Biochemist: A lone histidine marks the binding site on this target, a VapC family toxin from a type II toxin-antitoxin system of Micrococcaceae.

Target: MIIYVDTSAALKLVVEETESTAVAEYLSTAAHEANHLVASMLLHTELHCAGKRRDLPAQLINTVLAGINLVDLARSDLLYAPAMPGKLHSADAIHLATAIRLQTDVLVAYDVELVTAATDARLKALSPGGPR

Starting minibinder: QERRFRRRMLEIFRLVSPDLDEEDLEELFRRLERLAENNPSARAIRKALIDFFKRRFNLDLTSSEEFVLFVAAERYLRRRERRRRRRR

Modelled complex:
């Protein structure tokens, strides 16, 4: 199974929040069972920038990213992002376009607009430990 | 001998417990290796990490810390499994 990890989910792996227990369990189990955790290099940038704003060590961020297969962004991700359903901010639209290109089975994300847009695009979305 | 790998592992585990030394890491790795002989679940590996830090350092790991250490433990175990297979 191919699981795309959005930045909102990855952040809960480095900053303890209400959903951190559920997402850590979901992703660690999936990785251990030979499923593929994937994201684009956009996650690299977003998670490092978020960690820097929170004064987190870069090595902590690098350790979490090492558990995720980071792929290069494609030009097509950027070109197709504006066509994604809903009124997504640029980063979320790029994440969704990349998740679709990678033929992911599940998007793990917590942003309601991104989850809704993924569902509208026929991509299964999960928010472990989130509402419903 | 992958001295660089061990130093990197020590640095990662010290993110959670700065007092962790090489002997502590070696003991943890021995426990993980024994666990690995029984084809452990992800929960079993996480529990082993939780119990080790609670017993040795009286630390209660957060879920994010558990995941960070789980990634490091999985990397160690996969590396060891590859080395064992080459020797056969």
């Amino acid at each position: 199974m191919i699981i795309y990890v959005d930045t909102s989910a990855a952040l809960k792996l480095v900053v303890e929040e209400t959903e951190s227990t559920a997402v850590a369990e979901y992703l660690s189990t999936a990785a251990h069972e030979a499923n593929h955790l994937v994201a684009s290099m956009l996650l690299h940038t977003e998670l490092h920038c978020a960690g820097k704003r929170r004064d987190l060590p870069a090595q902590l961020i690098n350790t979490v990213l090492a558990g995720i297969n980071l792929v290069d962004l494609a030009r097509s991700d950027l070109l197709y992002a504006p066509a994604m359903p809903g009124k997504l901010h640029s980063a979320d639209a790029i994440h969704l376009a990349t998740a679709i290109r990678l033929q992911t089975d599940v998007l793990v994300a917590y942003d309601v607009e991104l989850v809704t847009a993924a569902t509208d695009a026929r991509l299964k979305a999960l928010s472990p430990g989130g509402p419903r | 001998q992958e001295r660089r790998f061990r130093r990197r592992m020590l640095e990662i585990f010290r993110l959670v417990s700065p007092d962790l030394d090489e002997e502590d890491l070696e003991e943890l790795f021995r426990r993980l290796e024994r666990l690995a002989e029984n084809n452990p679940s992800a929960r079993a590996i996480r529990k082993a990490l939780i119990d080790f830090f609670k017993r040795r350092f009286n630390l209660d790991l957060t879920s994010s810390e558990e995941f960070v250490l789980f990634v490091a433990a999985e990397r160690y175990l996969r590396r060891r499994e590859r080395r064992r297979r080459r020797r056969r």

Structural biologist: Every verdict on binding comes from a computed assessment of a predicted structure, with nothing measured.

Biochemist: Round one changes the binder's I to N at position 12, F to I at 67 and V to P at 71. What happens?

Structural biologist: I12 rests on target T63, F67 on a patch around target L13, A24 and V64, and V71 on target G67. Predicted affinity decreases sharply, and no reliable complex emerges. Proline may disrupt the binder's fourth helix, though the substitutions aren't separated.

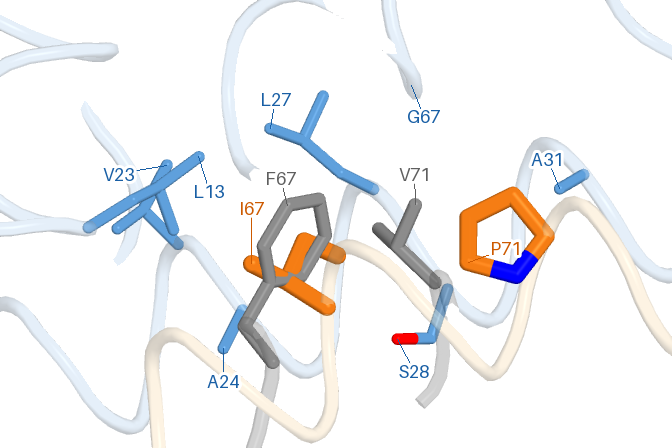
F to I at 67 and V to P at 71 near target L13, A24 and G67, with old side chains gray, new ones orange and target residues blue. Only one of the repeated predictions is pictured each time, with dashes for its possible hydrogen bonds; the description keeps to bonds found in a majority of the models.

Biochemist: And F to H at position 70?

Structural biologist: F70, on helix four, lies against target S28 and H32. The substitution is predicted to strengthen binding, giving the best design so far. H70 keeps the S28 contact and hydrogen-bonds to H32, so a polar ring probably suits these polar neighbours.

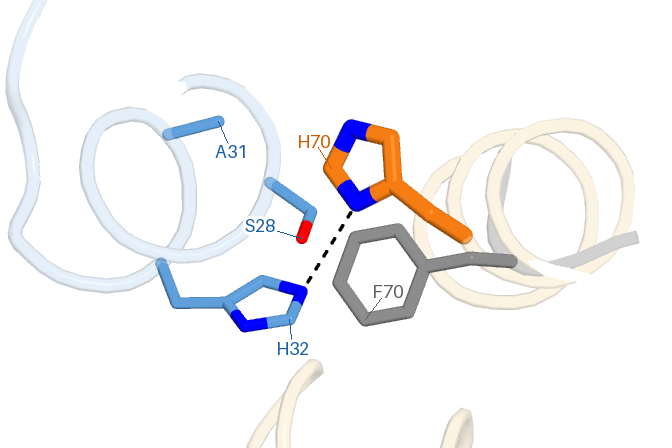
F to H at 70 beside target S28 and H32.

Biochemist: What about I to T at position 12, L to F at 15 and H to S at 70?

Structural biologist: On helix one, I12 touches target T63 and L15 target Q59, L60 and T63; H70 meets target S28 and H32. Predicted binding weakens greatly. Threonine only grazes T63, phenylalanine retains just L60, and serine hydrogen-bonds to S28 but loses H32. Sparser packing likely contributes.

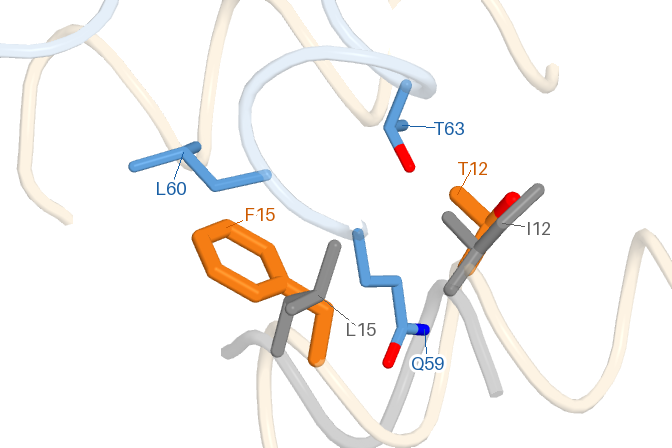
L to F at 15 and I to T at 12 near target Q59, L60 and T63.

Biochemist: Round four brings E to Q at position 11, A to Q at 42 and E to K at 74.

Structural biologist: E11's backbone hydrogen-bonds to target Q59, A42 touches target H32, and E74 skims target A31. Predicted affinity decreases steeply. The glutamines keep those partners and lysine has no lasting one, while binder I12 and L15 lose target T63, perhaps explaining the drop.

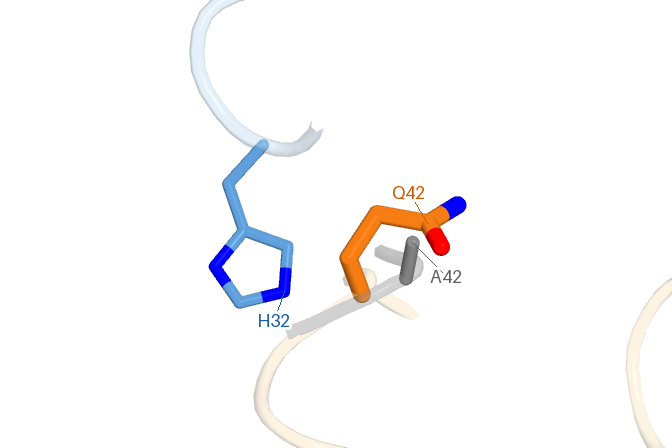
A to Q at 42 beside target H32.

Biochemist: How about A to N at position 42, S to N at 64 and F to M at 67?

Structural biologist: A42 meets target H32, S64 hydrogen-bonds to target L13's backbone, and F67 covers target L13, A24 and V64. The set is predicted to weaken binding severely, leaving the binder's placement uncertain. That hydrophobic patch may prefer an aromatic ring.

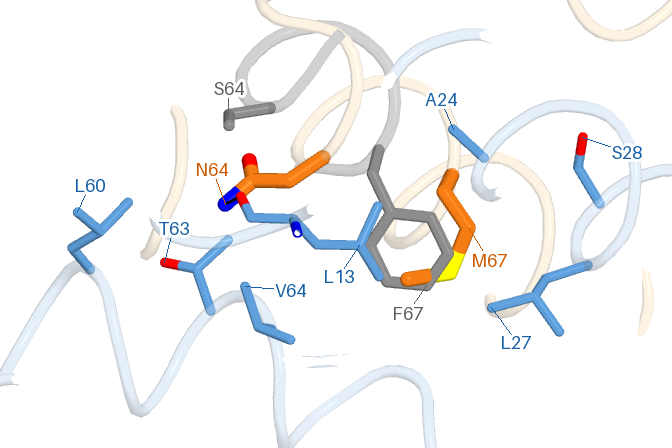
F to M at 67 and S to N at 64 near target L13, A24 and V64.

Biochemist: Next, E to N at position 11, R to L at 43 and V to Q at 71?

Structural biologist: E11 contacts target Q59, R43 touches target H32 and salt-bridges to target E33, and V71 now sits on target T63. Predicted affinity decreases greatly. Without a trustworthy arrangement to inspect, the cause is unclear.

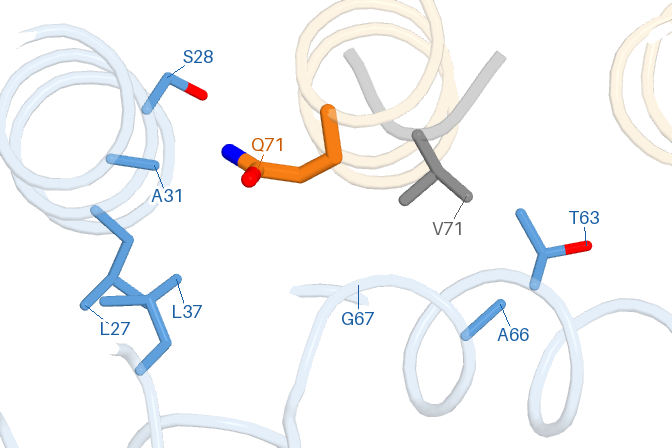
V to Q at 71 near target T63 and G67.

Biochemist: Round seven has L to N at position 15, V to A at 68 and V to Y at 71.

Structural biologist: All three originals touch target T63, with L15 also reaching target Q59 and L60. Binding is predicted to weaken drastically, and the model settles on no dependable complex. This surface plausibly prefers medium-sized aliphatic side chains.

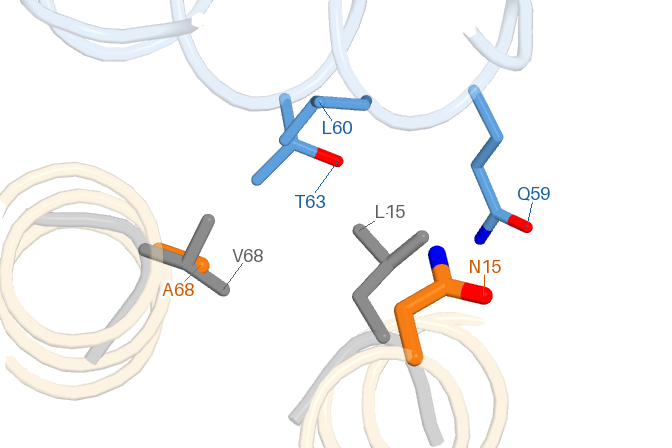
L to N at 15 and V to A at 68, overlaid on the earlier design's pose, near target Q59, L60 and T63.

Biochemist: And L to Y at position 15, A to Q at 42 and H to L at 70?

Structural biologist: L15 lies on target Q59, L60 and T63, while A42 and H70 share target H32. Predicted affinity takes a large fall, with no clear docking. Crowding or a lost hydrogen bond could be responsible. Round two's design remains the best so far.

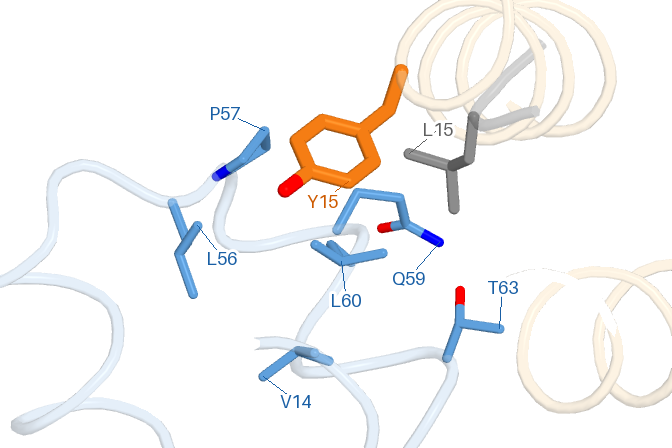
L to Y at 15 near target Q59, L60 and T63.

Biochemist: What of R to L at position 43, R to W at 46 and S to G at 63?

Structural biologist: On helix three, R43 and R46 salt-bridge to target E33 and E25 respectively; S63 hydrogen-bonds to target E16 and T21. Predicted affinity increases, and all three carry forward. Leucine touches target H32, tryptophan covers target S28 and H32, and glycine keeps a backbone hydrogen bond to E16. Binder F67 also gains target L37 and G67. Added packing may outweigh the lost polar contacts, but no single substitution can be credited.

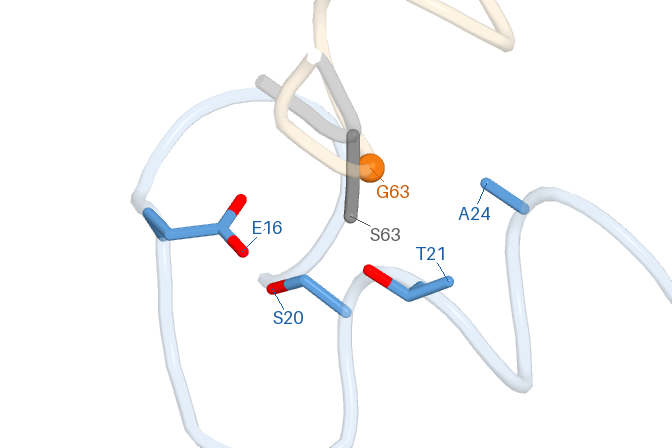
S to G at 63 near target E16, S20 and T21.

Biochemist: Round ten makes A to S at position 42, T to S at 62 and E to L at 66.

Structural biologist: A42 touches target H32, loop residue T62 touches target E16, and E66 sits near the like-charged target E25. This is predicted to weaken binding. Binder S42 adds target T29, S62 hydrogen-bonds to E16, and L66 finds no steady partner. Binder L43 and W46 lose H32, though that alone doesn't explain the result.

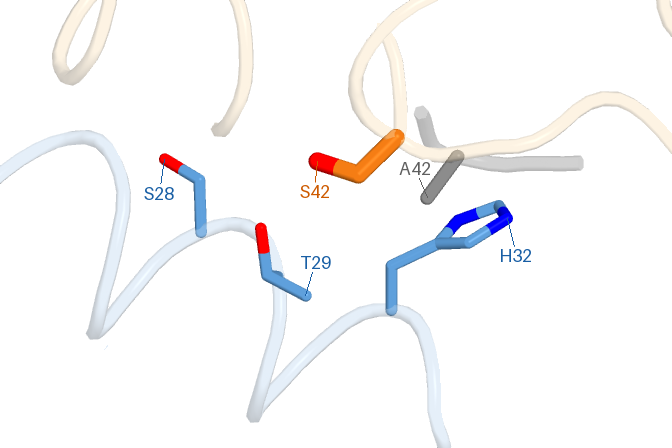
A to S at 42 near target T29 and H32, with the old binder overlaid on the new pose.

Biochemist: Then I to S at position 12, G to Q at 63 and S to G at 64?

Structural biologist: I12 contacts target T63, G63 target E16, and S64 target L13. Predicted binding weakens sharply, and no convincing pose remains. Glycine at 64 may loosen the start of helix four, while serine at 12 offers less hydrophobic surface.

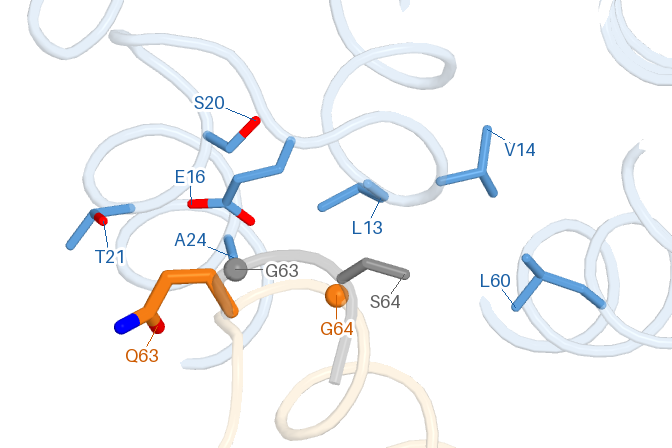
G to Q at 63 and S to G at 64 near target L13, E16 and T21.

Biochemist: What does E to S at position 74 do alone?

Structural biologist: E74 only brushes target A31 and H32. Predicted affinity is essentially unchanged, so the substitution isn't kept. Serine also just brushes H32, suggesting a peripheral position.

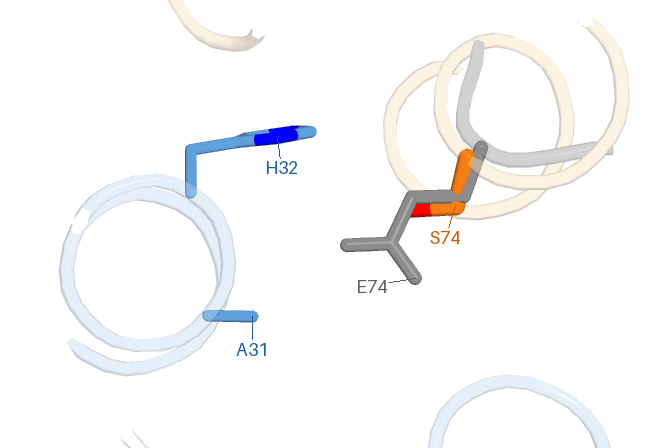
E to S at 74 near target A31 and H32.

Biochemist: Round thirteen combines L to V at position 28, S to T at 64 and E to L at 66.

Structural biologist: Binder L28 has no steady contact, S64 engages target L13, and E66 neighbours target E25. The combination is predicted to strengthen binding and becomes the best design so far. Binder T64 nestles against target L13 through E16 and hydrogen-bonds to E16, while V28 and L66 make no lasting contact. Threonine's extra methyl may improve the fit. Relieving charge repulsion could help too, although L66 also appears in round ten.

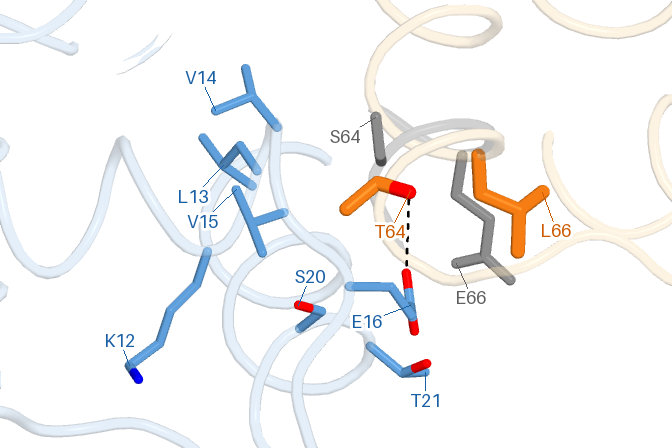
S to T at 64 and E to L at 66, with target L13, V14, V15 and E16.

Biochemist: And A to S at position 42, K to E at 54 and R to E at 78?

Structural biologist: A42 touches target T29 and H32, K54 has no stable partner, and R78 grazes target A31. Predicted affinity holds about level. Serine hydrogen-bonds to H32 but loses T29, possibly an even trade, and neither glutamate engages the target.

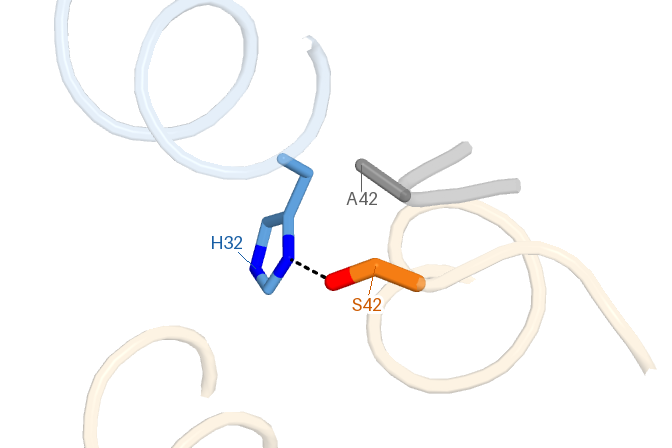
A to S at 42 beside target H32, with the old binder overlaid on the new pose.

Biochemist: How do M to E at position 9, S to F at 17 and A to T at 73 fare?

Structural biologist: None of the originals consistently touches the target. Predicted binding stays much the same, presumably because the replacements don't either.

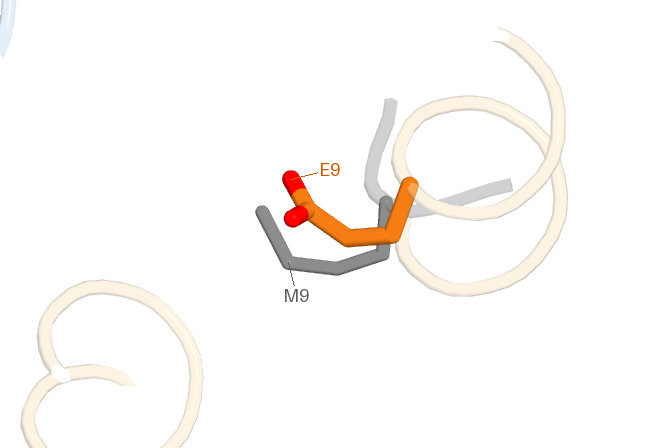
M to E at 9, with no target residue close enough to draw.

Biochemist: What about Q to G at position 1, F to I at 53 and E to S at 74?

Structural biologist: Only E74 engages the target, now hydrogen-bonding to its H32. Predicted affinity shows no real change. Serine scarcely reaches H32 and the other replacements make no steady contact, so that bond seems dispensable.

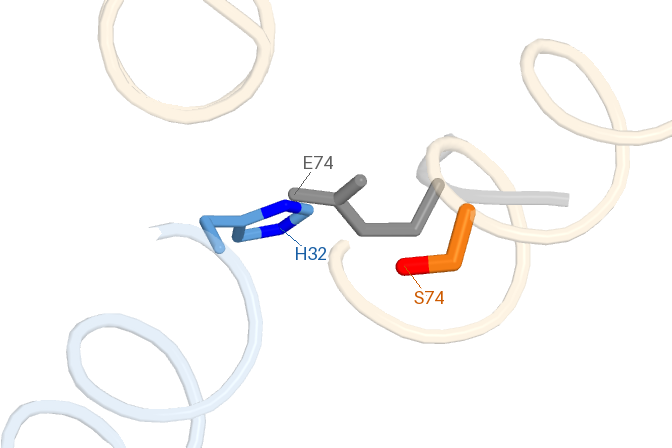
E to S at 74 beside target H32.

Biochemist: Which design is best overall?

Structural biologist: Round thirteen's, with predicted binding far stronger than at the start. It carries V28, L43, W46, G63, T64, L66 and H70.

Final design: QERRFRRRMLEIFRLVSPDLDEEDLEEVFRRLERLAENNPSALAIWKALIDFFKRRFNLDLTGTELFVLHVAAERYLRRRERRRRRRR

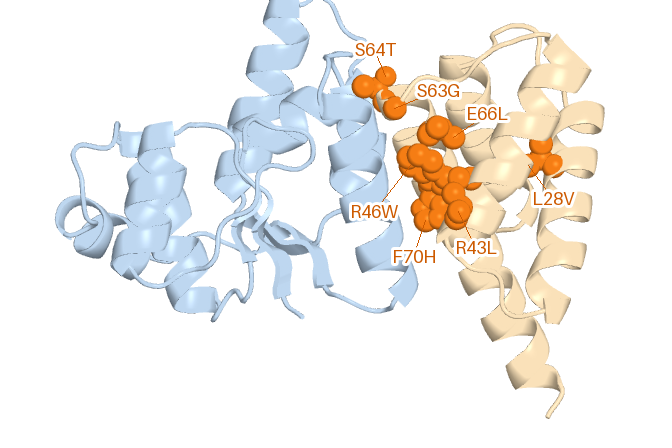
The final complex, with the target pale blue, the binder pale orange and side chains that differ from the start as orange spheres.

Biochemist: So what does this target want from a binder?

Structural biologist: The predictions favor a hydrophobic centre: aromatic F67 on target L13, A24, L27 and V64, with aliphatic I12, L15, V68 and V71 along the target helix from Q59 to G67. On one flank, they favor compact binder residues, G63 and T64, hydrogen-bonding to target E16. On the other, around target S28 and H32, they favor a small residue at 42, tryptophan at 46 and histidine at 70, the only gain traced to a single substitution.

They disfavor replacing F67's ring, putting polar or aromatic residues or proline at those aliphatic positions, and using asparagine or glycine at 64. Those warnings come from grouped substitutions, so each is an inference.